The target was a DUF982 domain-containing protein from Mesorhizobium: MKTKRPGIRNGVSHVEGAAEELMAWDTKGPKWTKAVQSCVDAFEGRASPQEVREAFEAAAKEANVYLSPE

The starting binder was a nanobody, numbered sequentially along its chain: QVQLQESGGGLEQAGDSLRLSCAASGLTSNVLIDGWFRQAPGKEREFVAYIVARSGYTYYTNSVKGRFTISRDNAKNTVYLQMNSLKPEDTAVYYCARLDLDRDSDSRRISSYWGQGTQVTVSS

Backbone model:
Amino acid sequence: MKTKRPGIRNGVSHVEGAAEELMAWDTKGPKWTKAVQSCVDAFEGRASPQEVREAFEAAAKEANVYLSPE
Amino acid sequence: QVQLQESGGGLEQAGDSLRLSCAASGLTSNVLIDGWFRQAPGKEREFVAYIVARSGYTYYTNSVKGRFTISRDNAKNTVYLQMNSLKPEDTAVYYCARLDLDRDSDSRRISSYWGQGTQVTVSS
């Protein structure tokens, strides 16, 4: 049974989903900035869905650091 | 500094249409994405739609697809949400959101802005 995971099965939908999530986040650090820019670049044909996913994952890790005091 | 103000909310009957507006005041920056979110009482805020300013790409959550349309008037720096075939489940406070790129030196900051919300109530 396949699990529901973000992936490359639908490159355009995946990029759109990443942008949806990034807009909702309260934490806006450098990785979040790169992820937003990569989504915009992908909509304009200058970045791949894989590049967006990698930037998005980095932003997610960054957001957890800001929300979880070290 | 940018401020976002929603307008157009109100009380509607199921099946009616309503258009929300989100006007931005202040200096215009490099707008990346404008969007709408909504929050019903006791629920988490949920995504409704966004539009990418440069490309014009739009994306919608499944429950509003085909009923809602997001659009942008660049000259007025205003974003709209046309809501057709309203349902009681659309009852929520609707917030607009914007991401702008500040292209200054090192950080390439992106600023995010939220409006204060406008109430939409749909009765059966």

All structures and binding effects here were computed, and none was tested by experiment.

## Candidate 1

The starting binder, the first template, received serine 55 to methionine and tyrosine 59 to phenylalanine, both in CDR2. Ser55 had no stable contact, while Tyr59 lay against the target's Glu16 and Glu20. In this variant, the binder's predicted hold was far weaker. It found no reliable placement, leaving the cause unexplained.

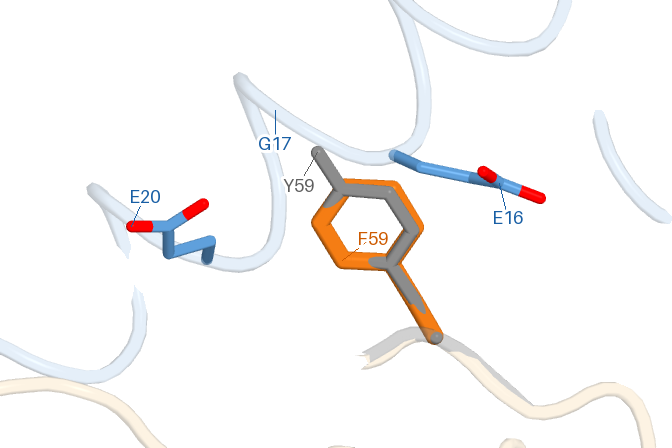
Tyrosine 59 to phenylalanine on the template's pose, with the old side chain gray, the new one orange and target Glu16, Gly17 and Glu20 blue. Here and below, any dashes link polar atoms that lie close in one sampled model; some don't hold up in repeat predictions, and the text doesn't count them.

## Candidate 2

Arginine 54 to tyrosine in CDR2 came with isoleucine 110 to threonine in CDR3. Arg54 had formed a salt bridge with target Glu44, and Ile110 had rested on target Trp32, Thr33 and Val36. With these mutations, the binder was expected to bind much less tightly. Its position became uncertain, perhaps because small, polar threonine suited that largely hydrophobic patch poorly.

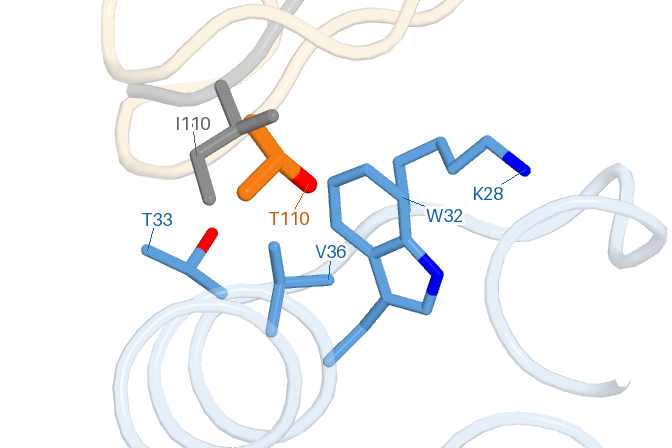
Isoleucine 110 to threonine on the template's pose, beside target Trp32, Thr33 and Val36.

## Candidate 3

Leucine 32 to valine in CDR1 accompanied leucine 99 to phenylalanine in CDR3. Leu32 had touched target Val40, and Leu99 target Met23, Trp32 and Val36. Following these mutations, the binder was predicted to bind far more weakly. No dependable complex emerged. Valine may have fallen short, or phenylalanine may have crowded its neighbors.

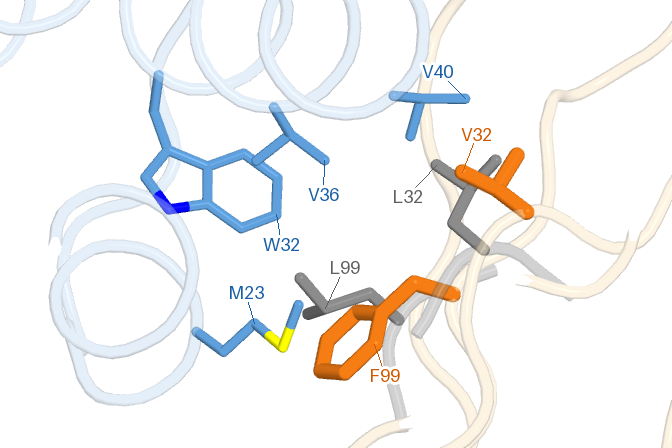
Leucine 99 to phenylalanine and leucine 32 to valine, with target Met23, Trp32, Val36 and Val40.

## Candidate 4

Serine 55 to glutamine was paired with isoleucine 110 to leucine. Only Ile110 had steadily engaged the target, at Trp32, Thr33 and Val36. The pair made computed binding much weaker and left the interface unresolved. Leucine is also hydrophobic, so shape may have mattered at 110, although glutamine could have contributed.

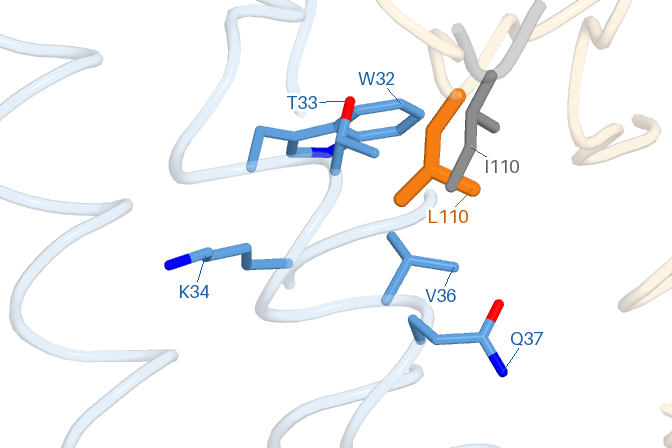
Isoleucine 110 to leucine on the template's pose, near target Trp32, Thr33 and Val36.

## Candidate 5

The mutations were arginine 54 to asparagine and, in CDR3, arginine 103 to lysine. Arg54 had paired with target Glu44 while sitting near the like-charged target Arg46, and Arg103 had no regular partner. The variant's predicted affinity was roughly maintained, and the template was kept. Asn54 lay against Glu44 and hydrogen-bonded to it, while Lys103 stayed unengaged. That bond and reduced repulsion may have offset the lost salt bridge.

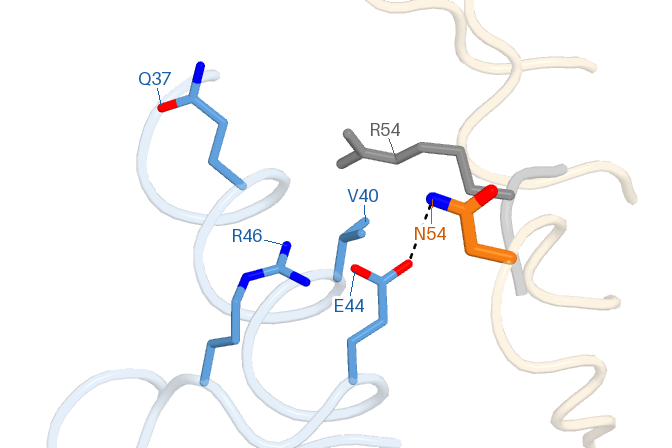
Arginine 54 to asparagine, with target Glu44 and Arg46.

## Candidate 6

Tyrosine 50 to glutamate in CDR2 came with leucine 101 to aspartate in CDR3. Tyr50 had hydrogen-bonded to the target's Glu16 backbone and covered its Ala19, Glu20, Met23 and Phe43. Leu101 had no lasting contact. With both mutations in place, the modeled binder plausibly bound far worse. It had no settled position, and repulsion between Glu50 and the target's glutamates was a possible cause.

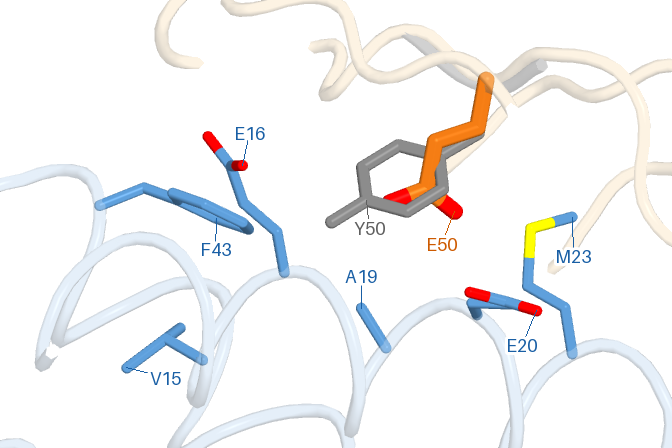
Tyrosine 50 to glutamate on the template's pose, facing target Glu16, Glu20, Met23 and Phe43.

## Candidate 7

Leucine 32 to isoleucine reshaped the side chain beside target Val40, and tyrosine 50 to phenylalanine removed the hydroxyl available to the target's Glu16 backbone. In this variant, the computed hold was far weaker. The new contacts could not be trusted, but an uncompensated loss of the hydrogen bond or the altered branching could have been responsible.

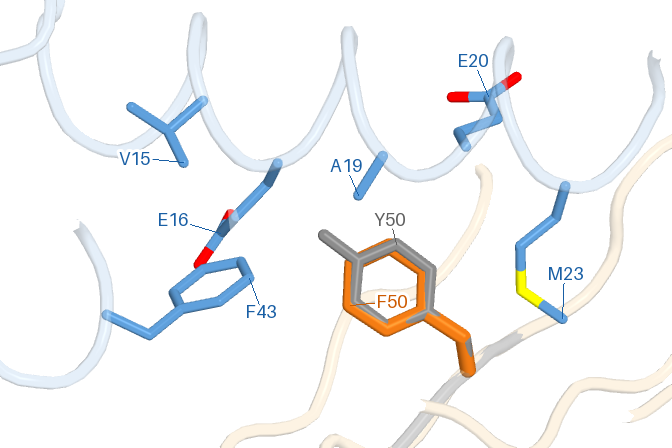
Tyrosine 50 to phenylalanine on the template's pose, near target Glu16, Ala19 and Phe43.

## Candidate 8

Tyrosine 57 to glutamate in CDR2 was combined with leucine 101 to isoleucine. Tyr57 had leaned on target Phe43, whereas Leu101 had no consistent partner. With this pair, the binder was expected to bind much less tightly. No clear binding mode remained, possibly because a carboxylate was a poor neighbor for Phe43's nonpolar ring.

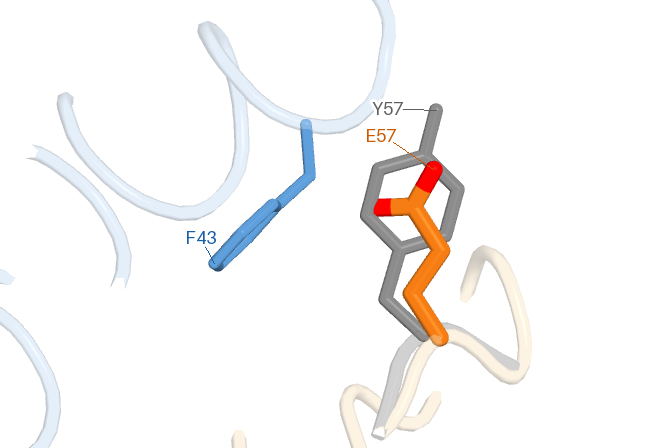
Tyrosine 57 to glutamate on the template's pose, beside target Phe43.

## Candidate 9

This candidate carried valine 52 to leucine in CDR2 and isoleucine 110 to leucine. Val52 had met target Phe43, and Ile110 the patch around target Trp32. Following these mutations, the binder was predicted to bind far more weakly and could not be placed reliably. A second loss with Leu110 suggested a preference for isoleucine's branching, though neither candidate isolated it.

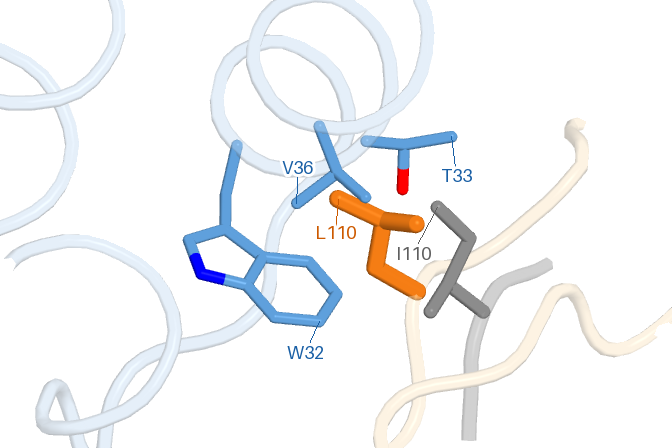
Isoleucine 110 to leucine on the template's pose, against target Trp32, Thr33 and Val36.

## Candidate 10

Leucine 32 to asparagine joined arginine 108 to tyrosine in CDR3. Leu32 had sat against target Val40, and Arg108 had only grazed target Thr33. The mutations made modeled binding much weaker, with no credible arrangement of the complex. Placing a polar amide opposite Val40 may have cost a useful hydrophobic contact.

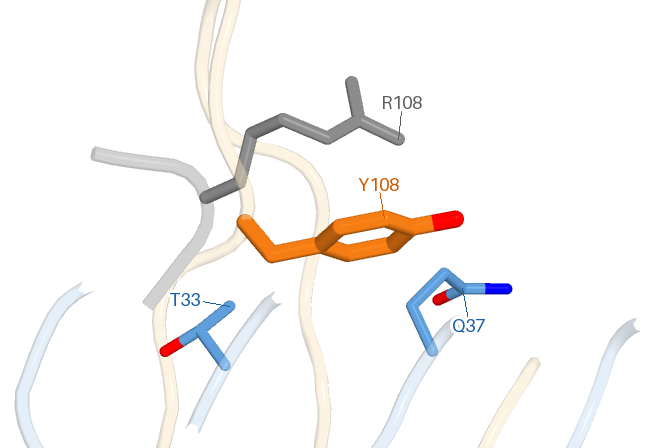
Arginine 108 to tyrosine on the template's pose, near target Thr33 and Gln37.

## Candidate 11

Tyrosine 57 to phenylalanine came with tyrosine 59 to valine. Tyr57 had contacted target Phe43, and Tyr59 target Glu16 and Glu20. The variant's predicted affinity decreased sharply, and its orientation was uncertain. Valine probably could not span the surface a ring had covered, though the hydroxyl lost at 57 may also have mattered.

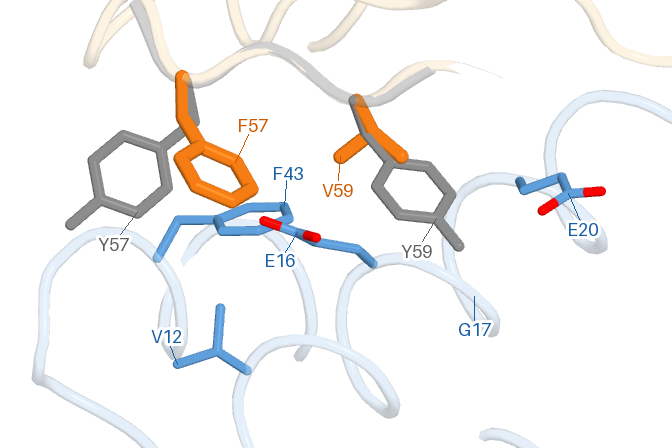
Tyrosine 57 to phenylalanine and tyrosine 59 to valine on the template's pose, with target Glu16, Glu20 and Phe43.

## Candidate 12

Tyrosine 50 to valine was paired with alanine 97 to threonine in CDR3. Tyr50 had reached the target's Glu16, Met23 and Phe43, among others, while Ala97 had just brushed Met23. With these in place, the modeled binder plausibly bound far worse. No firm interface emerged. Valine may have left a gap that nothing filled, or threonine may have crowded Met23.

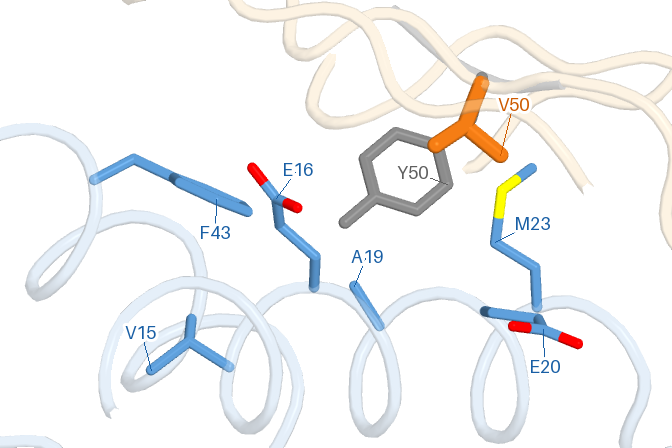
Tyrosine 50 to valine on the template's pose, facing target Ala19, Met23 and Phe43.

## Candidate 13

Tyrosine 50 to isoleucine replaced the ring over target Ala19 and its neighbors, and arginine 103 to tyrosine changed a residue without steady contacts. In this variant, the predicted hold was far weaker. Its geometry was unreliable, but as with valine, a branched side chain may have surrendered tyrosine's interactions without compensation.

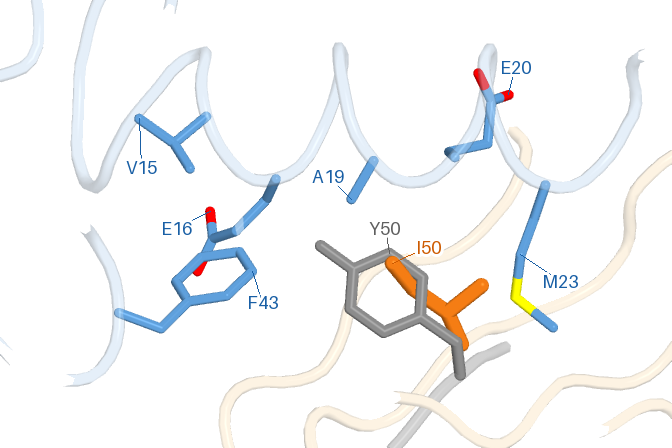
Tyrosine 50 to isoleucine, with target Glu16, Ala19, Glu20, Met23 and Phe43.

## Candidate 14

Glycine 35 to tyrosine in CDR1 accompanied serine 55 to aspartate. Gly35 had scarcely reached target Met23, and Ser55 had no stable partner. With these mutations, the binder was expected to bind much less tightly. It took no definite position. The ring may have lacked room, or aspartate may have been repelled by target Glu44.

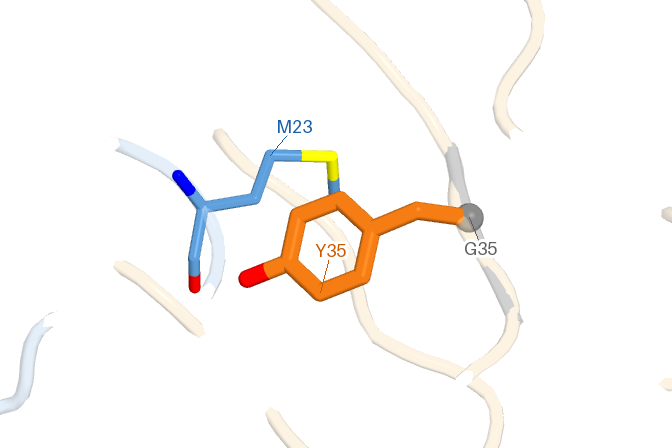
Glycine 35 to tyrosine on the template's pose, beside target Met23.

## Candidate 15

Tyrosine 50 to glycine was combined with tyrosine 59 to phenylalanine. Both tyrosines had engaged target Glu16 and Glu20, and Tyr50 also target Ala19, Met23 and Phe43. Following these mutations, the binder was predicted to bind more strongly, and it became the template.

Gly50 made no steady contact, but Phe59 kept Glu16 and Glu20 and took over Ala19 and Phe43. The binder's Ile33 also gained target Val40. Removing the side chain at 50 probably opened room for the ring at 59. Such cooperation would explain why Phe59 had fared poorly alongside Tyr50 in candidate 1, although neither mutation was tried alone.

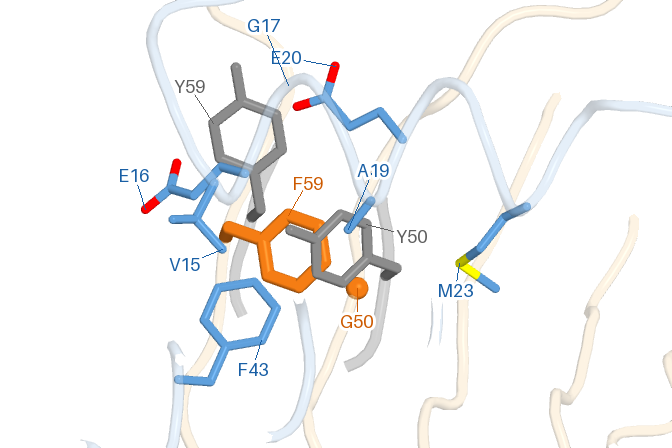
Tyrosine 59 to phenylalanine and tyrosine 50 to glycine, with target Glu16, Ala19, Glu20 and Phe43.

## Candidate 16

The new template received phenylalanine 59 to tyrosine and, in CDR3, serine 112 to aspartate. Phe59 had covered target Glu16, Ala19, Glu20 and Phe43, and Ser112 had touched target Lys28. The pair made computed binding much weaker. Tyr59 lost the Glu20 contact, while Asp112 added a salt bridge to Lys28. The hydroxyl may have fitted poorly in the ring's new surroundings, or stripping water from aspartate may have cost more than the bridge returned.

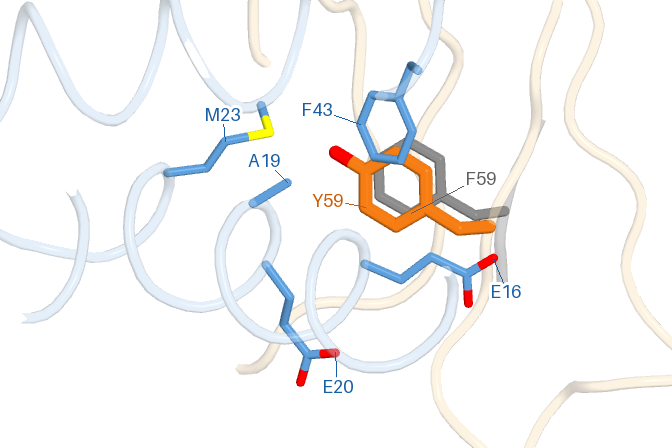
Phenylalanine 59 to tyrosine, with target Glu16, Ala19, Glu20 and Phe43.

## Candidate 17

Valine 52 to isoleucine and phenylalanine 59 to tyrosine enlarged two side chains that had shared target Phe43. The variant's predicted affinity decreased greatly, and no trustworthy complex formed. This second loss with Tyr59 suggested that the hydroxyl was unwelcome alongside Gly50, though crowding by Ile52 remained possible.

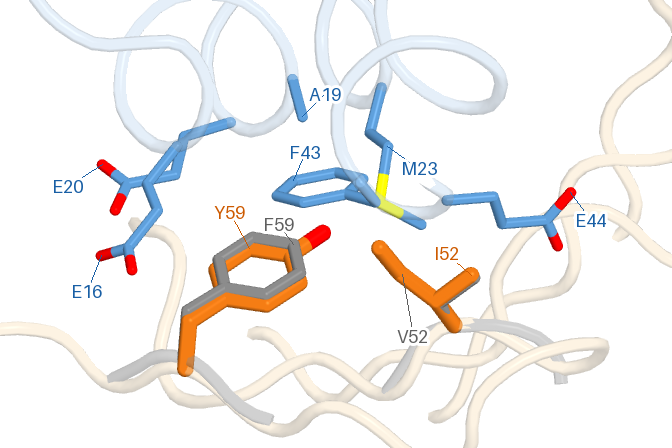
Phenylalanine 59 to tyrosine and valine 52 to isoleucine on the template's pose, near target Ala19, Glu20 and Phe43.

## Candidate 18

Serine 55 to methionine came with leucine 101 to serine. In this template, Ser55 had lightly brushed target Glu44, and Leu101 had no lasting contact. With both mutations in place, the modeled binder plausibly bound better, and both were kept. Met55 settled against target Phe43 and Glu44, while Ser101 remained unengaged. Methionine's longer, nonpolar reach was the likelier reason, but its effect was not isolated, and candidate 1 suggested that any benefit depended on context.

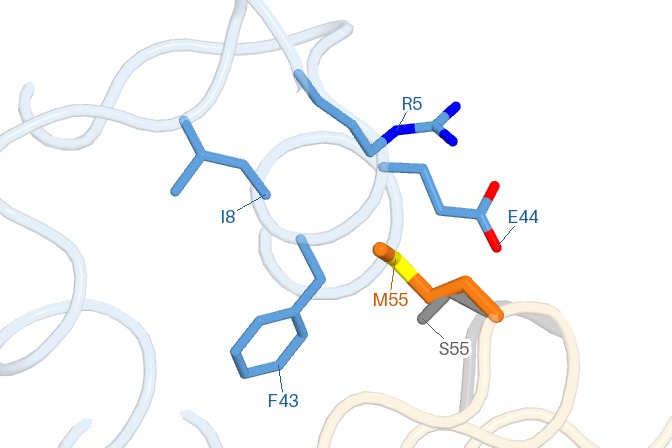
Serine 55 to methionine, with the old binder laid onto the new pose, near target Phe43 and Glu44.

## The resulting design

Candidate 18 was the best overall, carrying tyrosine 50 to glycine, serine 55 to methionine, tyrosine 59 to phenylalanine and leucine 101 to serine. It was predicted to bind far better than the starting binder, with moderate confidence in its interface.

Its sequence was: QVQLQESGGGLEQAGDSLRLSCAASGLTSNVLIDGWFRQAPGKEREFVAGIVARMGYTFYTNSVKGRFTISRDNAKNTVYLQMNSLKPEDTAVYYCARLDSDRDSDSRRISSYWGQGTQVTVSS

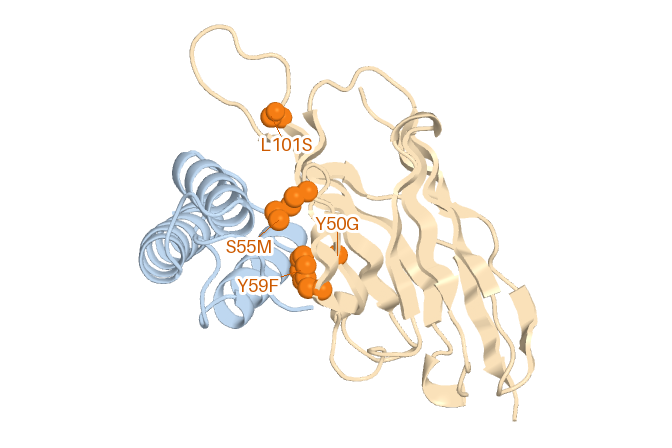
The final complex, with the target pale blue, the binder pale orange and side chains that differ from the start as orange spheres.

## What the predictions favored

The predictions favored closely fitted nonpolar side chains across the target's helices. In CDR2, Val52, Met55, Tyr57 and Phe59 surrounded target Phe43, and Tyr57 also hydrogen-bonded to target Glu16. Gly50 and Phe59 were best treated as a pair. Position 54 appeared to accept either arginine or asparagine beside target Glu44.

Elsewhere, the binder's Leu32 and Ile33 covered target Val40, Leu99 met target Met23, Trp32 and Val36, and Ile110 shared the last two. Framework Phe37 and Phe47 lay against target Met23 and Glu20 respectively, but were never varied.

Because mutations always came in pairs, the warnings remained tentative. The predictions argued against acidic residues at 50, 55 or 57, bulk at 35, and valine or a restored tyrosine at 59. They also favored keeping leucine at 32 and 99 and isoleucine at 110, where even hydrophobic replacements accompanied large predicted losses.